Mutations in an antibody Fv designed against FabZ

The target is 3-hydroxyacyl-[acyl-carrier-protein] dehydratase FabZ from Gammaproteobacteria: MIEHTEILPILPQRYPFLLVDRVLEVVPGEYCVAVKNITANEPQFTGHFPGNPIFPGMMLLEAMAQTAGVLAVKTRSEGLRERTAAVFVGVDNVRFRRPAIPGDQIIMRAELVTTKRNIWKFRCEAKIDGVLAAEAEILLTEKNL

The starting Fv, with VH and VL each numbered sequentially, is: VH: QVQLVQSGAELKKPGSSVKVSCKASGYSFAFYSMNWVKQAPGQGLEWIGRIYPNNGNTHYNQDFKDKATLTVDKSTNTAYMELSSLRSEDTAVYYCARNEVLALQDWGQGTLVTVSS VL: DIQMTQSPSTLSASVGDRVTITCKASENIYIRVSWYQQKPGKAPKLLIYGASTLQTGVPSRFSGSGSGTDFTLTISSLQPDDFATYYCGQSEPNRLTFGQGTKVEVK

Backbone model:
């Protein structure tokens, strides 16, 4: 298990764009399971949508990608390299099946499909109360910043 | 619909080996670990190990690392567990079980292995 | 290894009773606990994962709670189908361990 403060050296994202609260399981070369808790005081809810807070689907996709990023770092065994970030190359087969709202706990699973050089392909799912809320195939690459 | 169908019961002599199969359907076999669990008569559940079919990585309970060997055949969506050097204490029901998220969501029906002289 | 200690080992109850089973982990596992039901001659069936998440198809009379080291499975109103043995398990992927089981039997 990886507590939030232990995620800081693994992922380069910071508030308000760091969307992984904890890592529950990570097995190098295989999969990662992580948690995002949705709270009423998150800044995106001022605009998405006024008076009707719904966690943006694109941010749910980003949370799944950050879960995949943890898996990538743990798989290459070197940890987060200075000035390196995982960025999207592409996404395929994206579905949003259930909205996420304040009070929900999102359980995300990212699994490694393949890697070629510095391009990583993942299958990702997000569940709320055991029900599939989102799924995607996500391609990431590492970039020097 | 996830299904795990195991091979039938086995009656074995001490010192022999046995290979139990677990045929999976209804999900992407490569991307979820397959686990094996032992339940001796009247006893609780004991985890043996797991295999990730995509790359064949295995992890074993230390108590079983010299007893069990886990393999997969991705072309047939089948997981295997081989038990070697069978002894009477290896008599048990053996389950395969799929790890989907944080738990063993799907279980095979179990395979009784009986070791008697 | 993470040890999971269940109590009680045996519990006598009547239909309609509120049943509580506890499980204690030897170290902090946050919410990485699962609960299984097993009837004689049958495979275990997952009831709850992530401490409190109900598995699809499991009746709402089952609930789970806890975080850290102390976890509880509750059956709010015991039904005839609920007489079985219950196991907790922790989900560390390379070191899965189970509690010793709790038999819930007719009073």
């Amino acid at each position: 298990m990886i507590e939030h403060t232990e995620i800081l050296p693994i992922l380069p994202q910071r508030y308000p764009f760091l969307l992984v609260d904890r890592v529950l399981e990570v097995v190098p070369g295989e999969y990662c399971v992580a948690v995002k808790n949705i709270t009423a005081n998150e800044p995106q809810f001022t605009g998405h949508f006024p008076g009707n807070p719904i966690f943006p689907g694109m941010m749910l996709l980003e949370a799944m990608a950050q879960t995949a990023g943890v898996l990538a770092v743990k798989t290459r065994s070197e940890g987060l390299r200075e000035r390196t970030a995982a960025v999207f190359v592409g996404v395929d087969n994206v579905r949003f099946r259930r909205p996420a709202i304040p009070g929900d706990q999102i359980i995300m699973r990212a699994e490694l499909v393949t890697t070629k050089r510095n391009i990583w392909k993942f299958r990702c799912e997000a569940k709320i109360d055991g029900v599939l809320a989102a799924e995607a195939e996500i391609l990431l690459t590492e970039k020097n910043l | 619909q996830v299904q795990l169908v195991q091979s039938g019961a086995e009656l074995k002599k001490p010192g022999s080996s046995v290979k139990v199969s677990c045929k999976a359907s209804g999900y992407s076999f490569a991307f979820y670990s397959m686990n094996w669990v032992k339940q001796a008569p009247g006893q609780g559940l004991e985890w043996i190990g797991r295999i990730y079919p995509n790359n064949g990585n295995t992890h074993y309970n230390q108590d079983f690392k010299d007893k069990a060997t886990l393999t997969v055949d991705k072309s047939t969506n089948t997981a295997y567990m081989e038990l070697s050097s069978l002894r009477s204490e290896d008599t048990a029901v053996y389950y395969c079980a799929r790890n989907e998220v944080l738990a063993l969501q799907d279980w095979g029906q179990g395979t009784l292995v009986t070791v008697s002289s | 290894d993470i040890q999971m200690t269940q109590s009680p080992s045996t519990l006598s109850a009547s239909v309609g009773d509120r049943v509580t089973i506890t499980c204690k982990a030897s170290e902090n596992i946050y919410i990485r606990v699962s609960w299984y039901q097993q009837k004689p001659g049958k495979a275990p069936k997952l009831l709850i994962y992530g401490a409190s998440t109900l598995q699809t198809g499991v009746p709402s009379r089952f609930s789970g709670s806890g975080s850290g080291t102390d976890f509880t499975l509750t059956i709010s109103s015991l039904q005839p189908d609920d007489f079985a043995t219950y196991y907790c398990g922790q989900s560390e992927p390379n070191r899965l361990t189970f509690g010793q089981g709790t038999k819930v039997e007719v009073k």

All structures and binding effects described here are computed predictions, not measurements.

Variant 1. Problem: The starting design is the first running best. Its framework residue VL Y49 only grazes target K127 and G130. What does VL Y49S do? Solution: Predicted affinity falls, and the variant has no reliable pose. Such faint contacts do not explain the loss, though the large ring may support nearby binder loops in a way serine cannot.

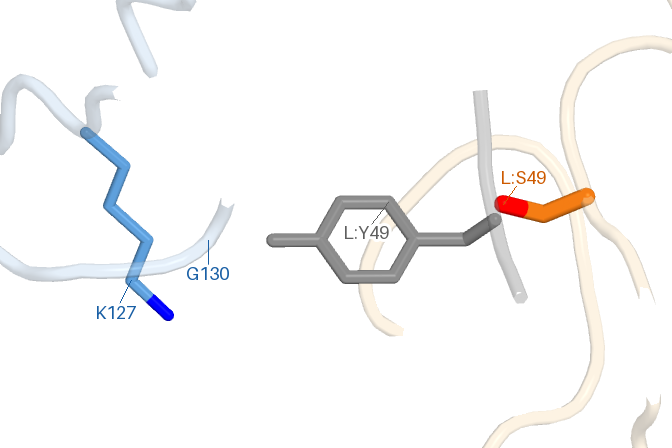
VL Y49S near target K127 and G130, with the old side chain in gray, the new one in orange and target residues in blue. In every panel, a dashed line is a polar contact in that particular model; the text follows the consensus of the predictions, so the two can differ.

Variant 2. Problem: VL Y49F keeps the ring beside target K127 and G130 and removes only the hydroxyl. How does it compare with the running best? Solution: Computed binding goes down, and the placement of the Fv is uncertain. A ring alone is evidently not enough, so the hydroxyl may matter too, although it has no modelled hydrogen bond to the target.

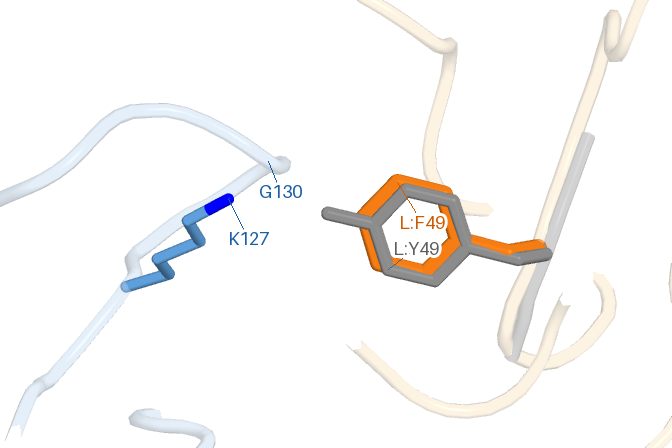
VL Y49F with target K127 and G130.

Variant 3. Problem: VH L102, in CDR-H3, rests against target L24, E25 and V33. What follows from VH L102V? Solution: The mutation is predicted to diminish binding, and no dependable complex emerges. Valine is also hydrophobic, but it is shorter and branches nearer the backbone, so it may fit this largely nonpolar patch less well.

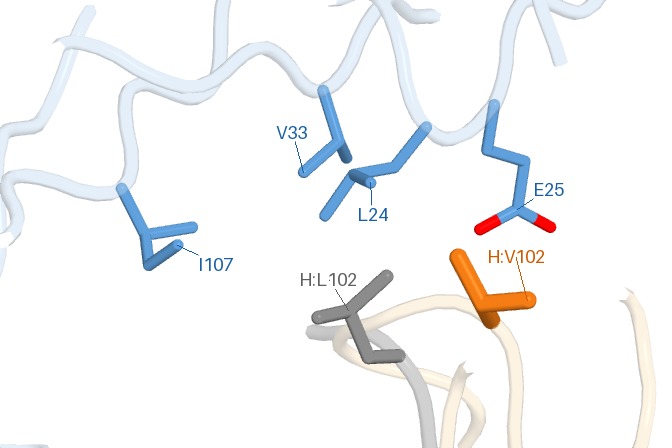
VH L102V with target L24, E25, V33 and I107.

Variant 4. Problem: VL R32, in CDR-L1, brushes target M1, L24 and E25. What is the effect of VL R32G? Solution: Predicted affinity decreases, with no trustworthy pose to inspect. Glycine removes a positive charge near the acidic target E25 and makes the backbone more flexible, either of which could be responsible.

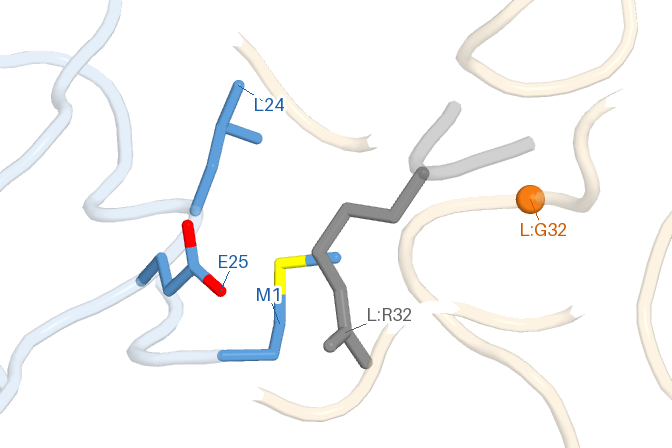
VL R32G with target M1, L24 and E25.

Variant 5. Problem: VH L102F places an aromatic ring where leucine meets target L24, E25 and V33. How does this variant fare? Solution: Predicted affinity is lower, and the binding arrangement is unresolved. Since both a smaller and a larger hydrophobic residue lose to leucine, the site probably selects for shape as well as nonpolar character.

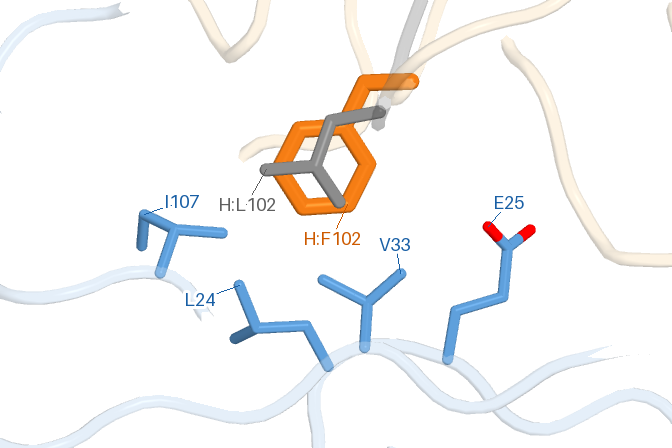
VH L102F beside target L24, E25, V33 and I107.

Variant 6. Problem: VL P93, in CDR-L3, lies against target E25 and V27. What happens with VL P93R? Solution: Computed binding goes down, and the model cannot place the Fv with confidence. Arginine might seem a natural partner for target E25, but a long, charged side chain may suit the close packing against target V27 less well than a compact, nonpolar one.

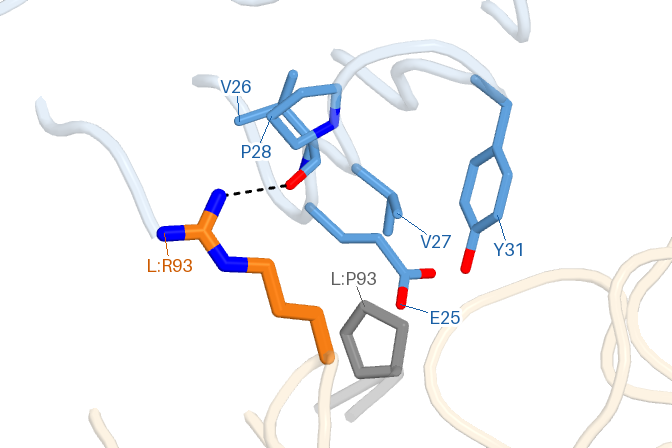
VL P93R with target E25, V27 and neighboring residues.

Variant 7. Problem: VH Y32, in CDR-H1, packs against target R109 and hydrogen-bonds to target E125. What does VH Y32A change? Solution: Predicted affinity falls, and no convincing pose is found. Alanine has neither a ring to lay against the arginine nor a hydroxyl to offer the glutamate. That is the likely cause, though this mutation cannot separate the two roles.

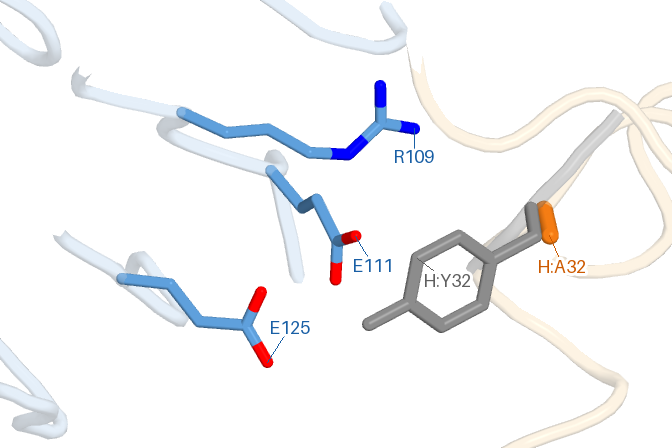
VH Y32A with target R109, E111 and E125.

Variant 8. Problem: VH Y52, in CDR-H2, leans on target E30 and hydrogen-bonds to its backbone. What is expected of VH Y52G? Solution: This mutation is predicted to diminish binding and leaves the complex poorly defined. Removing the side chain presumably gives up both the packing and the hydrogen bond, and glycine may also loosen the loop.

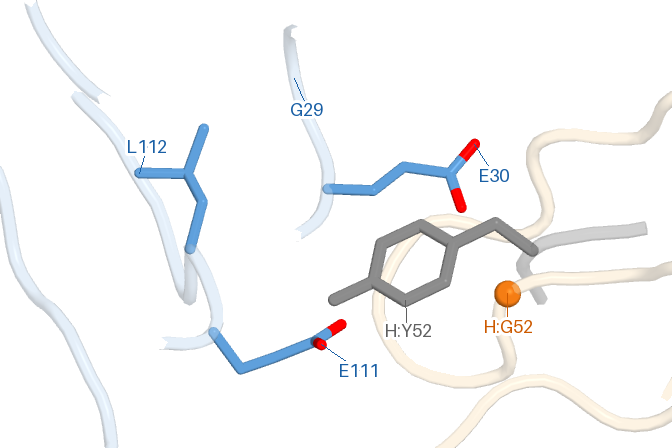
VH Y52G with target G29, E30, E111 and L112.

Variant 9. Problem: VL Y49K puts a positive charge where tyrosine lightly touches target K127 and G130. Which way does computed binding move? Solution: It goes down, without a reliable pose. Repulsion from target K127 is possible but cannot account for the serine and phenylalanine results. Together, the substitutions suggest a role for the whole tyrosine that its target contacts do not reveal.

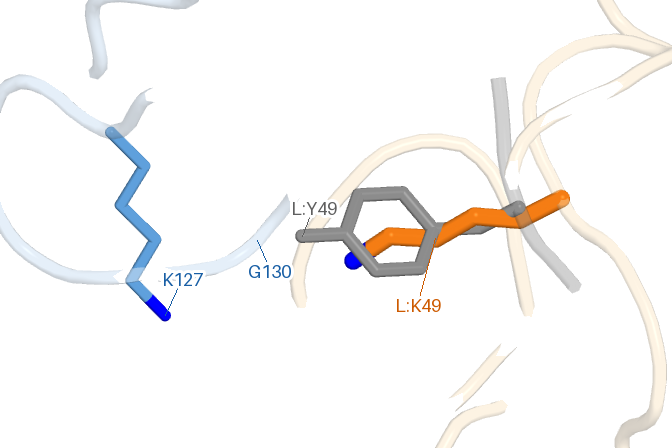
VL Y49K near target K127 and G130.

Variant 10. Problem: VH N57, in CDR-H2, makes only glancing contact with target P28 and E30. What does VH N57K do? Solution: Predicted affinity decreases, and the pose is uncertain. The contacts offer no clear reason. Target E30 already forms a salt bridge with VH R50, so another long, positive side chain may crowd that pair.

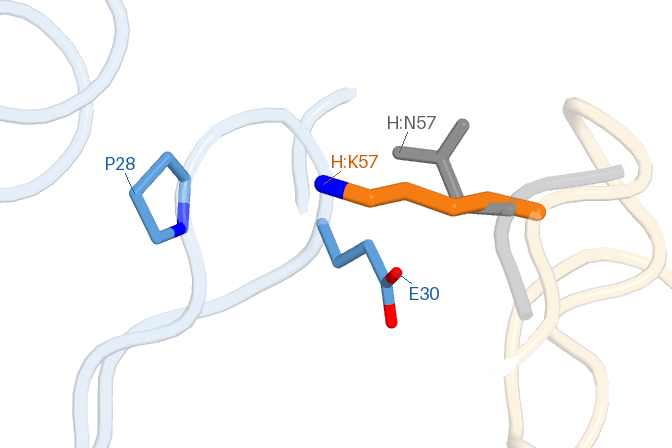
VH N57K with target P28 and E30.

Variant 11. Problem: VH N54, also in CDR-H2, hydrogen-bonds to the backbone of target V113. How does VH N54F compare? Solution: Predicted affinity is lower, and the Fv settles into no dependable position. Although valine is hydrophobic, the partner here is its polar backbone. A phenyl ring cannot replace the amide's hydrogen bond and may also be too bulky.

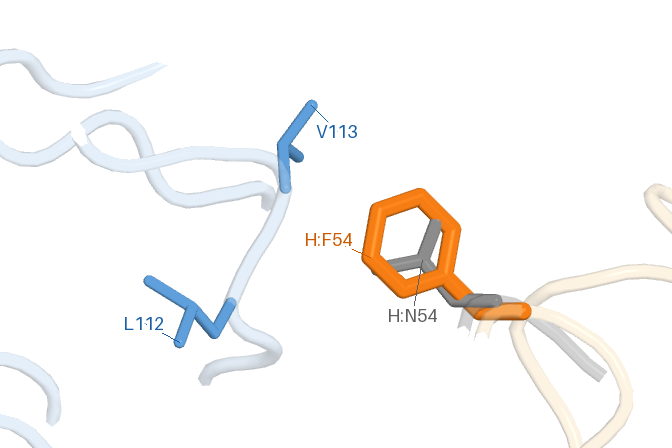
VH N54F with target L112 and V113.

Variant 12. Problem: VH N99, in CDR-H3, hydrogen-bonds to target Y31. What comes of VH N99D, which keeps the size and adds a negative charge? Solution: Computed binding goes down, and no well-supported complex is obtained. Aspartate can still accept a hydrogen bond, so the likelier difficulty is its charge, close to the acidic target E25.

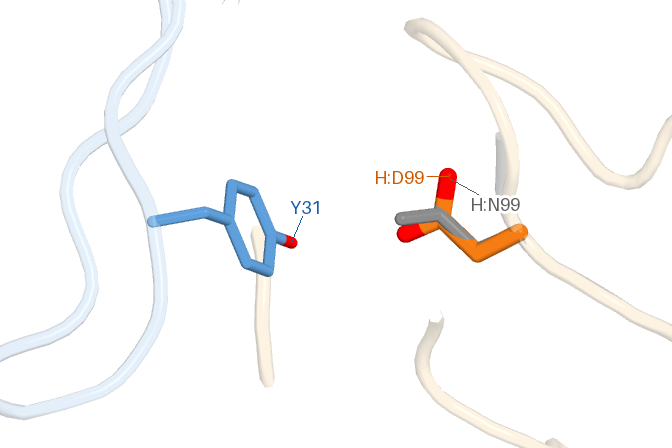
VH N99D with target Y31, the variant laid onto the earlier design's pose.

Variant 13. Problem: VH G56, in CDR-H2, has no consistent contact with the target. What is the effect of VH G56D? Solution: Predicted affinity rises, and this variant becomes the running best. The aspartate has no lasting target contact either, so direct interactions do not explain the gain. It might influence the shape of the loop that carries VH Y52, N54 and N55.

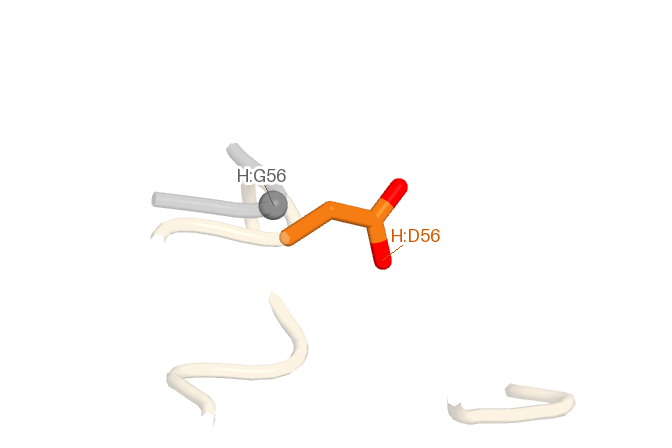
VH G56D, with no target residue close enough to be drawn.

Variant 14. Problem: VL Y30, in CDR-L1, packs against target M1, R22 and L24. What happens when VL Y30K is added to the running best, which carries VH G56D? Solution: Predicted affinity increases greatly, and the mutation is carried forward. The lysine packs against target M1, hydrogen-bonds to its backbone and forms a salt bridge with target E6. Elsewhere, VH Y52 gains packing on target Y31, VH N99 recovers its hydrogen bond to that residue, and VH V101 meets target V33. The packing of VL T53 on target D129 and the hydrogen bond from VL S91 to target E25 disappear. A flexible, positive side chain probably suits the acidic residues near the target's N-terminus, though the wider rearrangement may share in the gain.

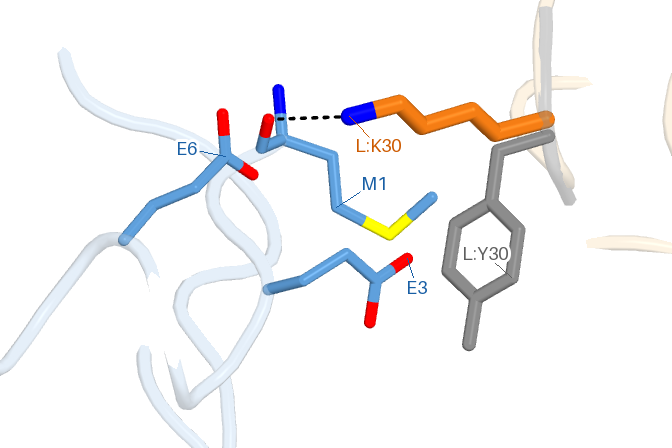
VL Y30K with target M1, E3 and E6, the old binder laid onto the new pose.

Variant 15. Problem: In the running best, now carrying VH G56D and VL Y30K, VH N99 hydrogen-bonds to target Y31. What does VH N99R do? Solution: It is predicted to boost binding and joins the running best. The arginine trades that hydrogen bond for a salt bridge with target E25. VH N54 and N55 pick up hydrogen bonds to the backbones of target L112 and G29, respectively, and VH V101 packs against target E25. VH L102 no longer packs on target L24, and the salt bridges from VH E100 to target K127 and from VL K30 to target E6 are lost. Given the opposite result with aspartate, charge complementarity with target E25 is the likely reason for the gain.

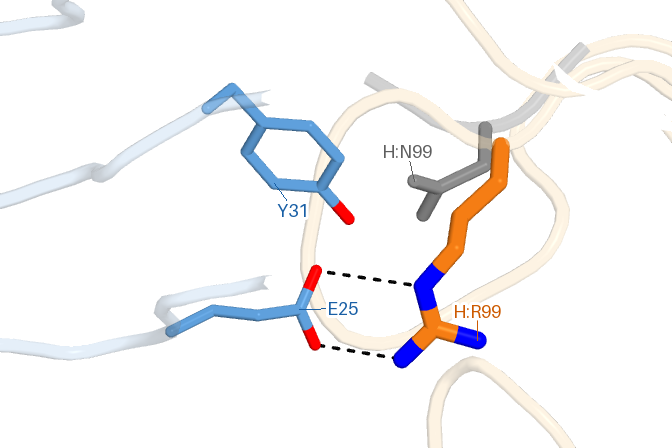
VH N99R with target E25 and Y31.

Variant 16. Problem: VH N55, in CDR-H2, hydrogen-bonds to the backbone of target G29. How does lengthening it with VH N55Q affect the running best? Solution: Predicted affinity is about the same, so the mutation is not kept. Glutamine retains the bond to target G29 and also reaches the backbone of target L112, while the salt bridge between VH E100 and target K127 returns. Either amide seems to serve, perhaps because new polar contacts largely replace interactions with water.

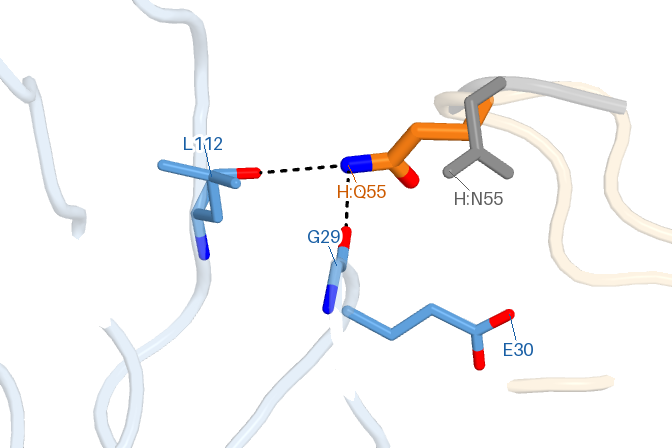
VH N55Q with target G29, E30 and L112.

Variant 17. Problem: VL P93 still sits against target E25 and V27 in the running best. What is the result of VL P93V? Solution: Computed binding is essentially unchanged, and proline stays. Valine packs against the same target residues, and here too VH E100 regains its salt bridge with target K127. A compact, nonpolar side chain appears sufficient, which fits the loss with arginine, although that mutation was made in the starting design.

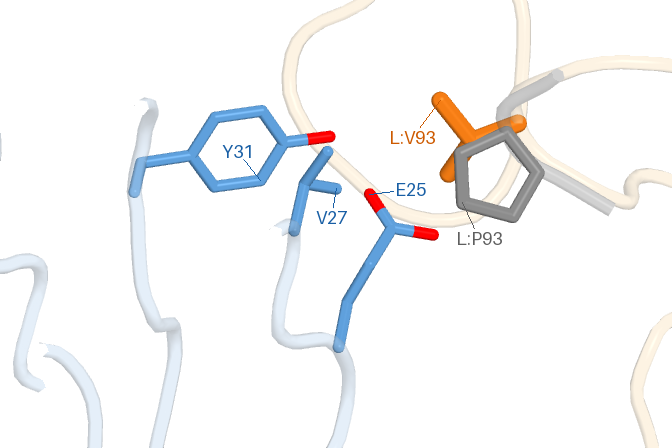
VL P93V with target E25, V27 and Y31.

The best design overall is variant 15, which combines VH G56D, VL Y30K and VH N99R and has far higher predicted affinity than the start, with a confidently modelled interface: VH: QVQLVQSGAELKKPGSSVKVSCKASGYSFAFYSMNWVKQAPGQGLEWIGRIYPNNDNTHYNQDFKDKATLTVDKSTNTAYMELSSLRSEDTAVYYCARREVLALQDWGQGTLVTVSS VL: DIQMTQSPSTLSASVGDRVTITCKASENIKIRVSWYQQKPGKAPKLLIYGASTLQTGVPSRFSGSGSGTDFTLTISSLQPDDFATYYCGQSEPNRLTFGQGTKVEVK

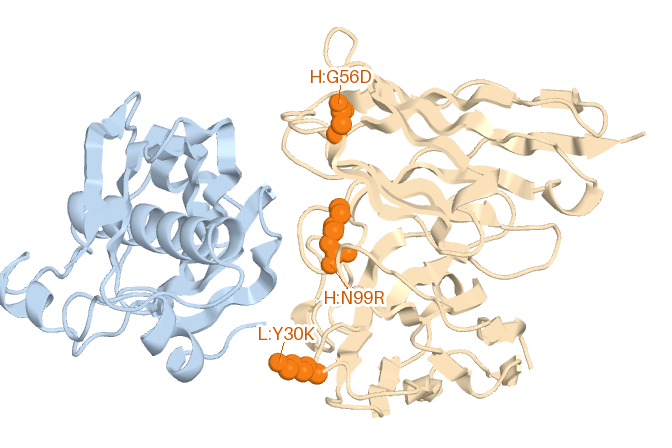
The final complex, with the target in pale blue, the binder in pale orange and the side chains that differ from the start as orange spheres.

Against this target, the predictions favor positive charge at particular positions: VH R99 for target E25, VH R50 for target E30, and lysine at VL 30, although that lysine's contacts do not persist in the final model. They also favor aspartate at VH 56, for reasons the contacts leave open.

Aromatic residues carry much of the modelled packing. VH Y32 lies on target R109, VH Y52 on target E30 and Y31, and VH F31, which is never varied, on target E111, V113 and R123. Amides at VH 54 and 55 suit the target backbone at L112, V113 and G29. Around target E25, V27 and V33, the models favor modest nonpolar side chains: VH V101, leucine at VH 102, and proline or valine at VL 93.

The predictions argue against negative charge at VH 99, a phenyl ring at VH 54, valine or phenylalanine at VH 102, and stripping the tyrosines from VH 32 or 52. Nearby acidic target residues do not justify lysine at VH 57 or arginine at VL 93. Even VL Y49 and R32, which only skim the target, are best kept, since every replacement tried lowers predicted affinity.